Side-chain changes in a minibinder for ribosomal RNA large subunit methyltransferase H

The target is ribosomal RNA large subunit methyltransferase H from Alphaproteobacteria.

Target sequence: MRLVVAAIGRAKNAPEAALVDDYAARIRAAGRAVGFSDFAIIESEAPKGLDGPARRTRESALLAAAIPDRARRIVLDERGKPLASADFAALLGRWRDQGAPAAAFLIGGADGHDPSLREKADLVLSFGPATWPHMLVRAMLCEQIYRAMTILSGHPYHRG

Starting binder, 63 residues: MKSADDSTAEEFADNFVDWARRQAPVGEIPYIAEDFAPIIEALFGREFTDEFRERVEERLREM

Modelled complex:
Amino acid sequence: MRLVVAAIGRAKNAPEAALVDDYAARIRAAGRAVGFSDFAIIESEAPKGLDGPARRTRESALLAAAIPDRARRIVLDERGKPLASADFAALLGRWRDQGAPAAAFLIGGADGHDPSLREKADLVLSFGPATWPHMLVRAMLCEQIYRAMTILSGHPYHRG
Amino acid sequence: MKSADDSTAEEFADNFVDWARRQAPVGEIPYIAEDFAPIIEALFGREFTDEFRERVEERLREM
């Protein structure tokens, strides 16, 4: 199963780039051993002339265009469900075993997601009730994905 | 600082610890917080990050 993160905004030369790149390399290495063939981050930006609902609609279209065919969709949103790492790992393992070709994680812009995108998700995932800067959300998601790979492989990174 | 991201370092740290404790054992949370500290410093500055670290430690003592 392929793992894809589709995000609004650019991380090039950003403060989170080093931590995100480190997790991405660790995810690729650990994931291959447990049936996750690839990990990619795809970044897109809406035109600056858009605001409010129009911007959210365009951002949702950009994210949807980055989703592989027949991928399981995970939308990150504060209205979603918080999951412990064991439950998150079990979900990814279940989708892999069901033959899903990919799982795609969708990170919206500062104004959140279009509601229709949440309605079509296989999971709406929350990192708690707080609104996080999108720079942190990428690093937080990558940590959680890497921890899930270590749980599925029995690697000592996860000790809980 | 202003906008929706204008939480205090204490509020931010409380939310961060609540997230991290769903992911990892309590003993790992200080290491996760230190991995994120450079990003937090770039976003909010050194004083905020020092307060964040202090509040994280305080929360862990309460757990």
């Amino acid at each position: 199963m392929r793992l894809v993160v589709a995000a609004i905004g650019r991380a090039k030369n950003a403060p989170e780039a080093a931590l995100v790149d480190d997790y991405a390399a660790r995810i690729r290495a650990a994931g291959r051993a447990v049936g996750f063939s690839d990990f990619a981050i795809i970044e897109s930006e809406a035109p600056k002339g858009l605001d409010g609902p129009a911007r959210r609609t365009r951002e949702s279209a950009l994210l949807a265009a980055a989703i592989p065919d027949r991928a399981r969709r995970i939308v990150l949103d504060e209205r979603g469900k918080p999951l412990a790492s064991a439950d998150f790992a079990a979900l990814l393992g279940r989708w892999r075993d069901q033959g899903a070709p990919a799982a795609a994680f969708l990170i919206g812009g500062a104004d959140g997601h279009d509601p229709s995108l949440r309605e079509k998700a296989d999971l709406v995932l929350s990192f708690g009730p707080a609104t996080w800067p999108h720079m942190l959300v990428r690093a937080m998601l990558c940590e959680q994905i890497y921890r899930a790979m270590t749980i599925l492989s029995g690697h000592p990174y996860h000790r809980g | 600082m202003k906008s929706a991201d204008d939480s205090t370092a204490e509020e931010f740290a409380d939310n961060f610890v609540d997230w991290a404790r769903r992911q990892a054992p309590v003993g790992e949370i200080p290491y996760i917080a230190e991995d994120f500290a450079p990003i937090i410093e770039a976003l909010f500055g050194r004083e905020f990050t020092d307060e964040f670290r202090e509040r994280v430690e305080e929360r862990l003592r309460e757990m």

All structures and binding effects described here come from computational prediction, not from laboratory measurement.

The first design is F12W/E28Y. In the starting binder, F12 rests against target W132 and L136, while E28 forms a salt bridge with target R147 and a hydrogen bond to the R159 backbone. The pair probably impairs binding severely. No reliable bound arrangement emerges. Crowding by tryptophan or loss of the negative charge could be responsible, and the starting binder remains the current lead.

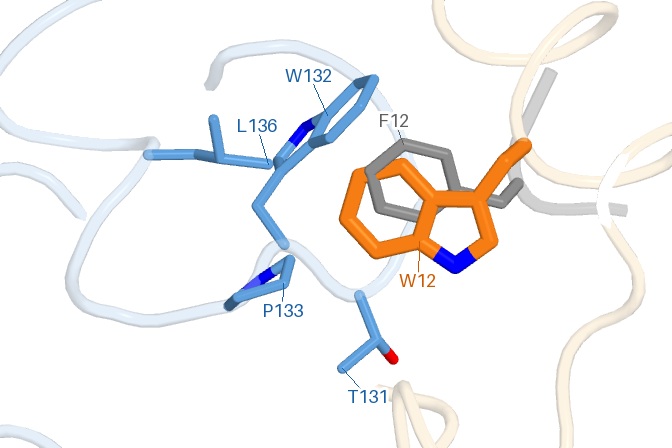
F12W near target W132 and L136, with the old side chain gray, the new one orange and target residues blue. These views use one predicted model apiece and draw its polar contacts as dashes; a bond that most other predictions lack is treated as absent in the text.

In F36A/F44W, binder F36 starts among target L19, L136, A139 and M140, and F44 beside P133. The predicted consequence for complex formation is a large loss. Again the binder cannot be placed with confidence. Alanine may leave a hydrophobic patch uncovered, although the bulkier W44 could also contribute.

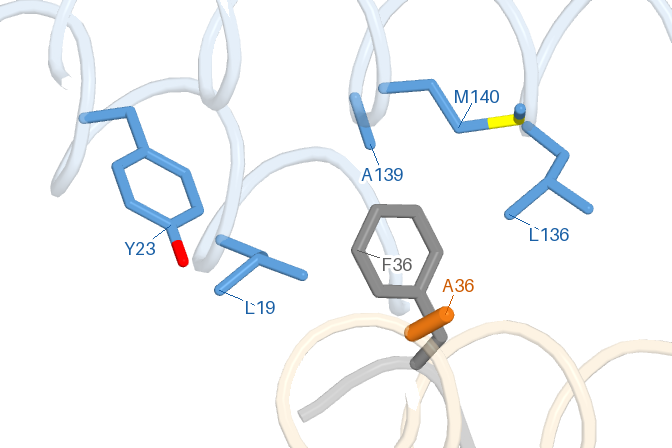
F36A with target L19, L136, A139 and M140.

N15Q/E28D lengthens binder N15, which touches target A130 and W132, and shortens E28, the partner of R147 and R159. Together the changes are a predicted setback. Q15 keeps both neighbors and D28 keeps the salt bridge, but the bond to the R159 backbone disappears. Aspartate's shorter reach is a possible cause, though it is not tested alone.

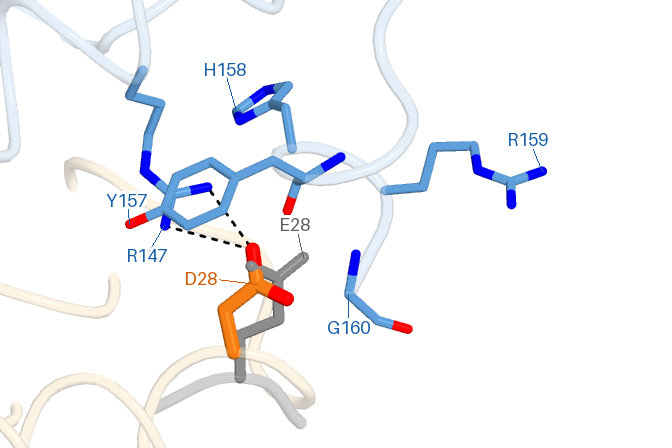
E28D near target R147 and R159.

Consider F16L, at a first-helix position where phenylalanine only grazes target W132. It is expected to worsen binding. Leucine makes closer contact with W132, but the backbone hydrogen bond from binder R22 to target S85 is lost, as is the contact of binder L43 with target L136. A smaller, nonaromatic residue may support the surrounding interface less well.

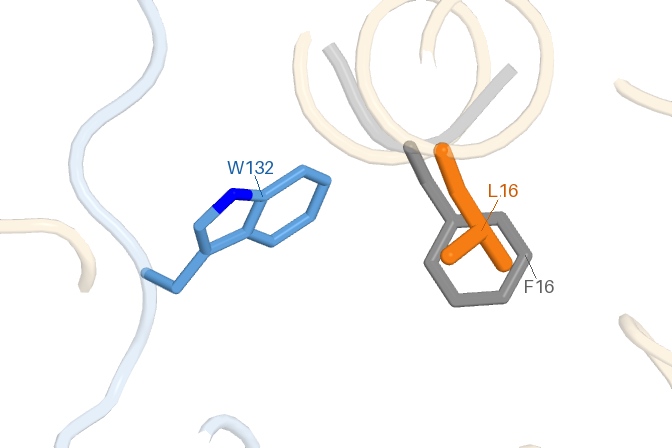
F16L beside target W132.

S7M/F16W replaces binder S7, a loop residue with no lasting target contact, and the same F16 near target W132. All told, this variant is predicted to bind more strongly, and it becomes the current lead. M7 reaches target A130, W16 settles against W132, and binder M1 now meets target E78. Added nonpolar contact plausibly helps, but neither change can take the credit alone.

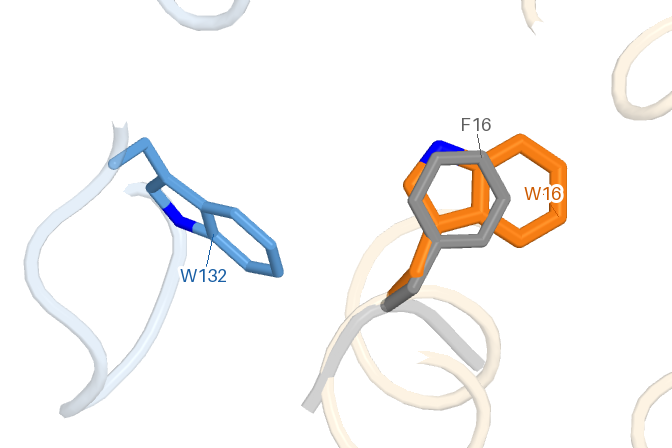
F16W beside target W132.

Q23W replaces a binder glutamine that hydrogen-bonds to the target's L83 backbone and Q144, and through its own backbone to S85. If this change is made, the binder is expected to bind much worse. Tryptophan contacts target S85, F88, L125, F127 and Q144 and makes backbone hydrogen bonds, but the bonds to L83 and Q144 are gone. More hydrophobic contact apparently cannot replace an amide that both donates and accepts hydrogen bonds.

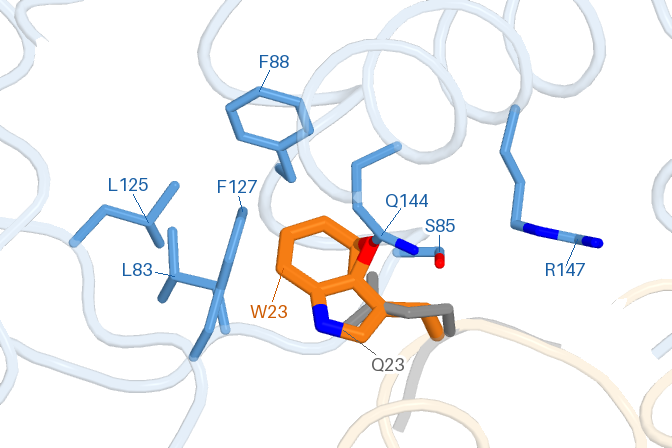
Q23W among target L83, S85, F88, L125, F127 and Q144.

P25L alters a binder loop proline that brushes target R147. It probably makes no real difference to binding, and the current lead stands. Leucine only skims target H158, suggesting that this position is peripheral.

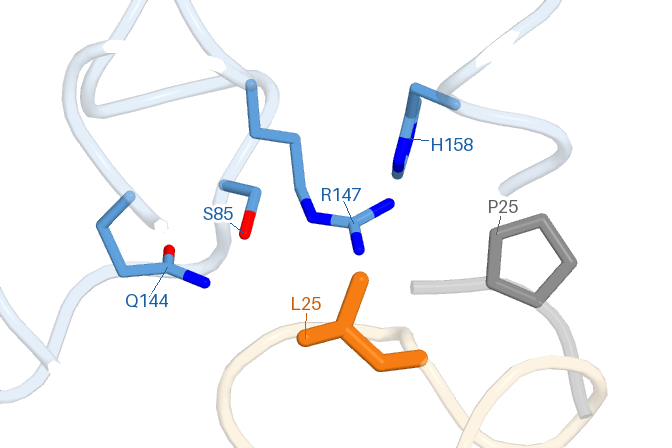
P25L near target R147 and H158.

L43F enlarges a second-helix residue lying against target P133. The predicted effect on complex formation is a large loss. Phenylalanine meets target E16, M135 and L136 instead, the binder shifts, and the backbone hydrogen bonds from its K2 and A4 to target T131 break. The ring seems to fit only by displacing the binder, at a cost to distant contacts.

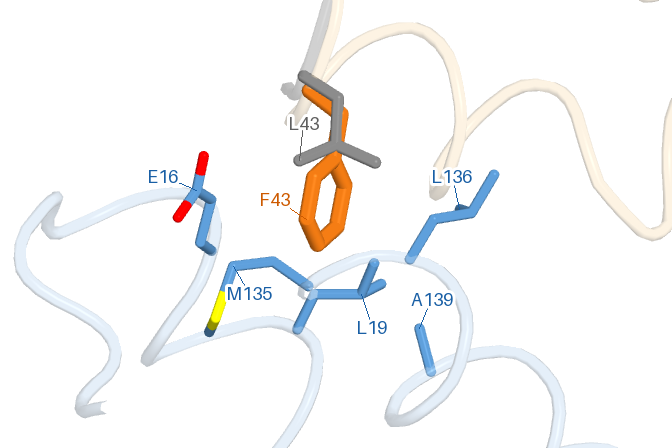
L43F near target E16, M135 and L136, with the old binder overlaid on the new pose.

M1I/F12W changes binder M1, which touches target E78, and F12, which lies against W132 and L136. The combination is a major predicted setback. I1 keeps E78 and adds P129, while W12 keeps both neighbors, so the contacts do not explain the result. F12W is common to this design and the first, which makes it suspect without isolating it.

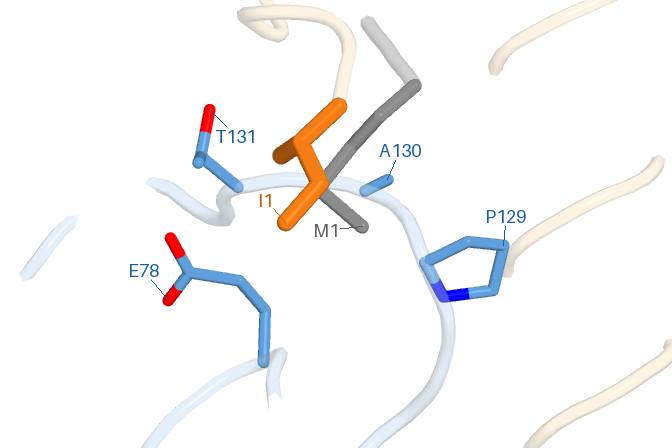
M1I near target E78 and P129.

Next is Q23H, replacing the binder glutamine bonded to target L83, S85 and Q144. It is expected to weaken binding. Histidine touches target A84, S85 and Q144 and hydrogen-bonds to E143, but loses the bonds to L83 and Q144, while binder R22 loses its bond to S85. Polarity alone seems insufficient, and glutamine's reach and geometry probably matter.

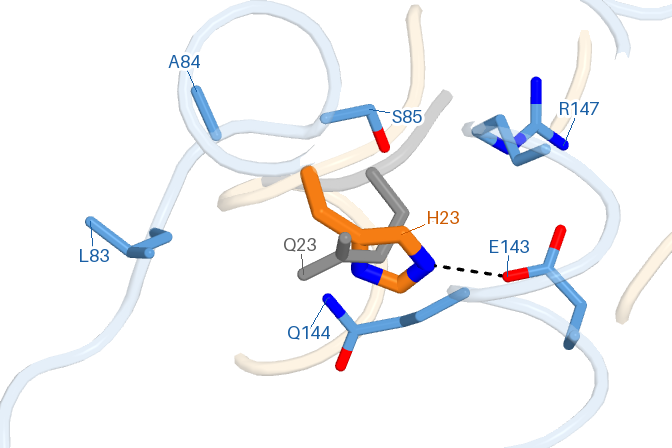
Q23H among target L83, A84, S85, E143 and Q144.

F44Y adds a hydroxyl to a binder ring that has only slight contact with target P133. This variant is predicted to bind more strongly and becomes the current lead. Tyrosine is just as loosely engaged with P133, and no new target contact accounts for the gain. The hydroxyl may suit a partly exposed position.

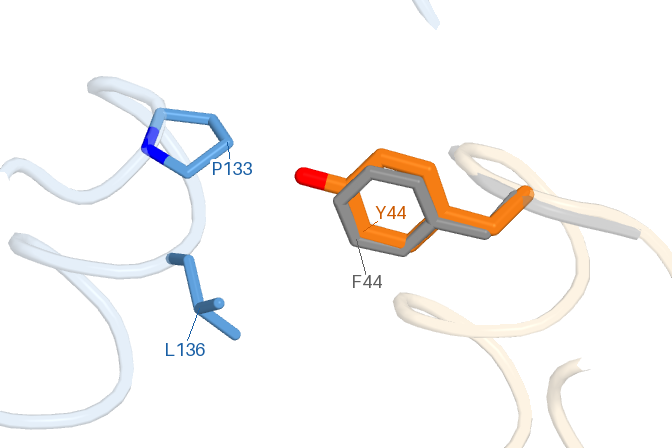
F44Y near target P133 and L136.

In S3K/I32P, binder S3 initially grazes target T131 and I32 rests against E143. With both changes, the binder is expected to bind far worse. K3 sits closer to T131, but P32 makes only faint contact with target Y23 and E143, and the hydrogen bonds from binder R22 to S85 and binder Q23 to Q144 vanish. Proline, lacking a backbone NH, may distort the second helix, though K3 could share the blame.

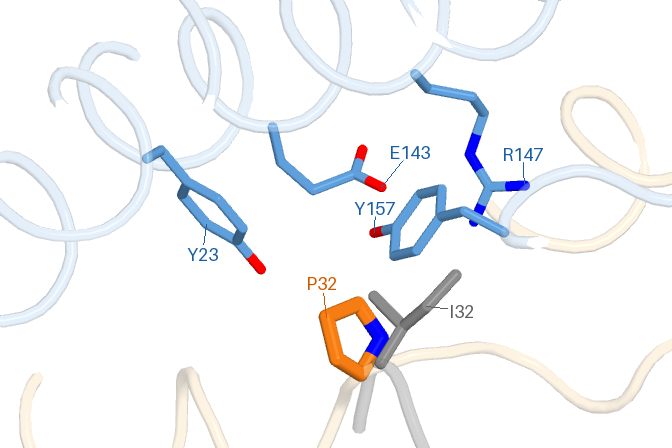
I32P near target Y23, E143 and R147.

N15Q/I32Y changes binder N15, beside target A130 and W132, and I32, beside E143. It probably impairs binding severely. Q15 loses A130, while Y32 hydrogen-bonds to target E143 and Q144. The new bonds may not repay the cost of accommodating a large ring, but the two changes cannot be separated.

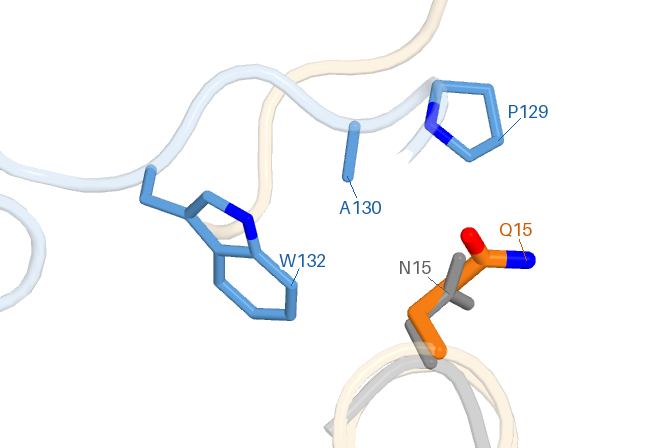
N15Q near target A130 and W132.

M1G removes the binder's first side chain, which now lies against target E78 and P129. The predicted result for complex formation is a gain, and this design becomes the current lead. Glycine only skims target E78, P129 and T131, so added contact is not the explanation. A less bulky terminus may settle more easily along this loop.

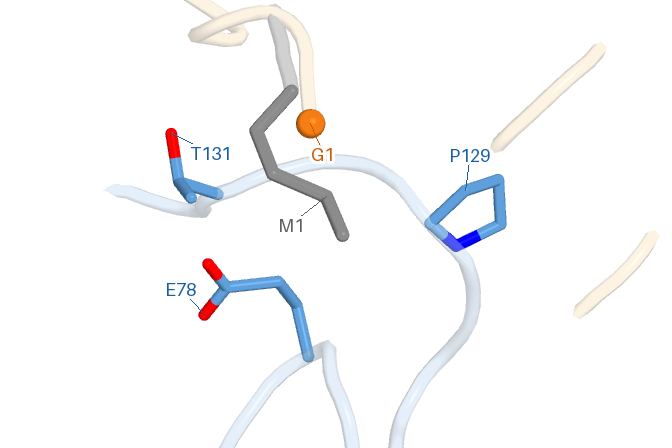
M1G near target E78, P129 and T131.

I39A trims a binder residue that touches target P15, E16, L19 and L136. It is predicted to be roughly neutral and is not carried forward. Alanine retains only E16, while hydrogen bonds appear from binder G1 to target E78 and from binder D35 to target Y23. These may compensate, or I39 may contribute less than its many neighbors suggest.

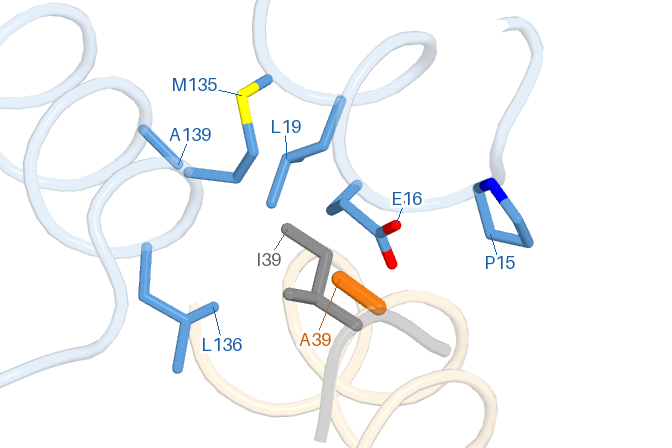
I39A among target P15, E16, L19 and L136.

Now take I32Y/F36Y, where binder I32 lightly brushes target E143 and R147, and F36 covers L19, L136, A139 and M140. The pair is expected to worsen binding greatly. Y32 again bonds to E143 and Q144, while binder Q23 loses its bonds to Q144 and R147, and Y36 loses L19 and A139. Y32 may compete with Q23, and the Y36 hydroxyl may suit its nonpolar surroundings poorly. Neither effect is isolated.

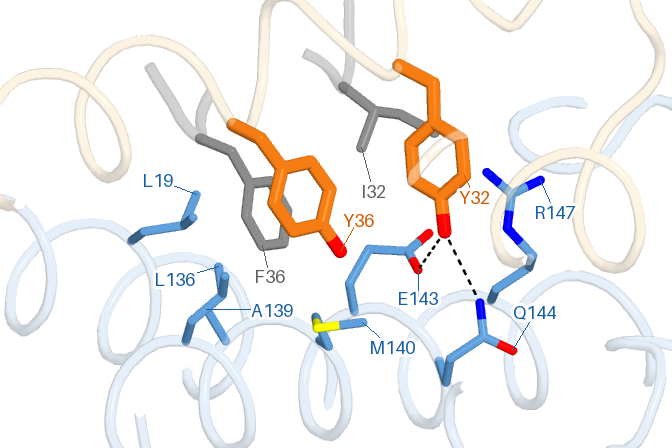
I32Y/F36Y with target L19, L136, A139, M140, E143 and Q144.

S3T adds a methyl group to a binder residue in marginal contact with target T131. Overall, the variant is predicted to bind about as before, and the current lead stays. Threonine is equally peripheral, and the loss of backbone bonds from binder R22 to S85 and binder Q23 to R147 has no evident cost.

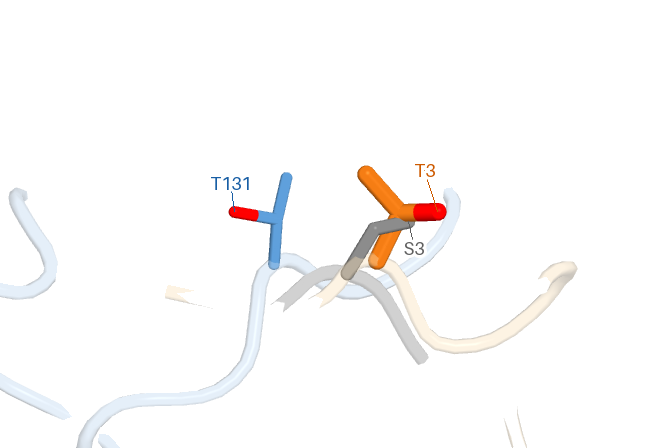
S3T beside target T131.

A4F enlarges a binder residue that touches target W132 and makes a backbone hydrogen bond with T131. If it is introduced, the binder is expected to bind worse. Phenylalanine keeps both interactions and adds target P133, so the contacts offer no clear reason. The ring may strain the binder's terminal loop.

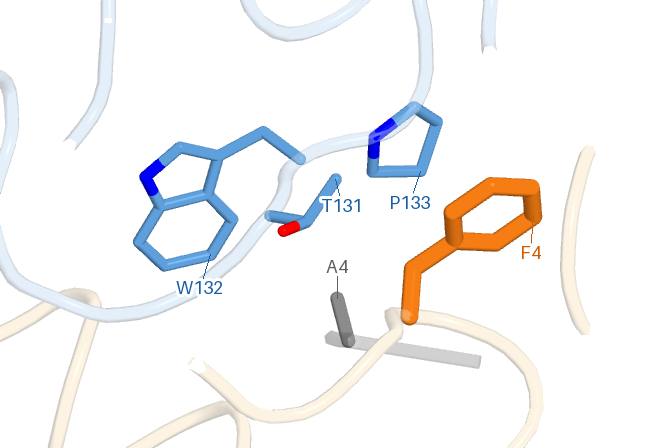
A4F near target T131, W132 and P133.

The best design overall carries M1G/S7M/F16W/F44Y. It is predicted to bind far better than the starting binder, with a confidently modelled interface.

Final binder: GKSADDMTAEEFADNWVDWARRQAPVGEIPYIAEDFAPIIEALYGREFTDEFRERVEERLREM

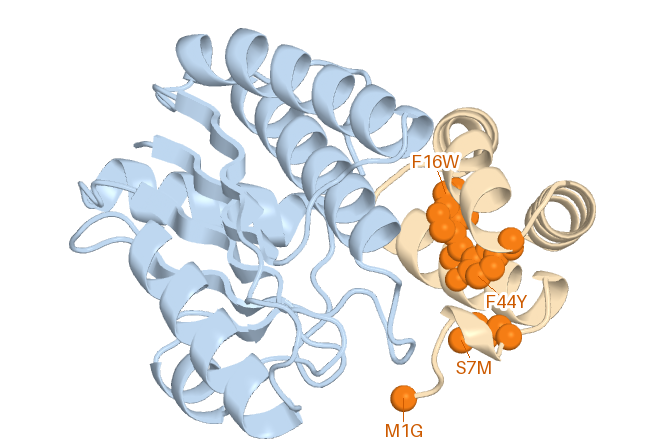
The whole final complex, with the target pale blue, the binder pale orange and side chains that differ from the start as orange spheres.

For this target, the predictions favor a closely fitted hydrophobic face. Binder F12 covers target W132 and L136, W19 covers F127, M140 and E143, F36 covers L19, L136, A139 and M140, and L43 meets P133, M135 and L136. Alongside it they favor precise polar contacts, with glutamine at binder position 23 bonding to target L83 and Q144, and glutamate at 28 pairing with R147. The binder's terminal loop runs along target T131 through backbone bonds from K2 and A4, and does best with glycine at 1 and alanine at 4. Methionine at 7 together with tryptophan at 16 is also favored, as is tyrosine at 44, while positions 3, 25 and 39 each tolerate the one change tried alone.

The predictions argue against phenylalanine at binder positions 4 and 43, leucine at 16, and tryptophan or histidine at 23. Changes at 12, 15, 28, 32 and 36 fare poorly too, though only in combinations. Extra contacts are a poor guide here, especially when they displace existing hydrogen bonds.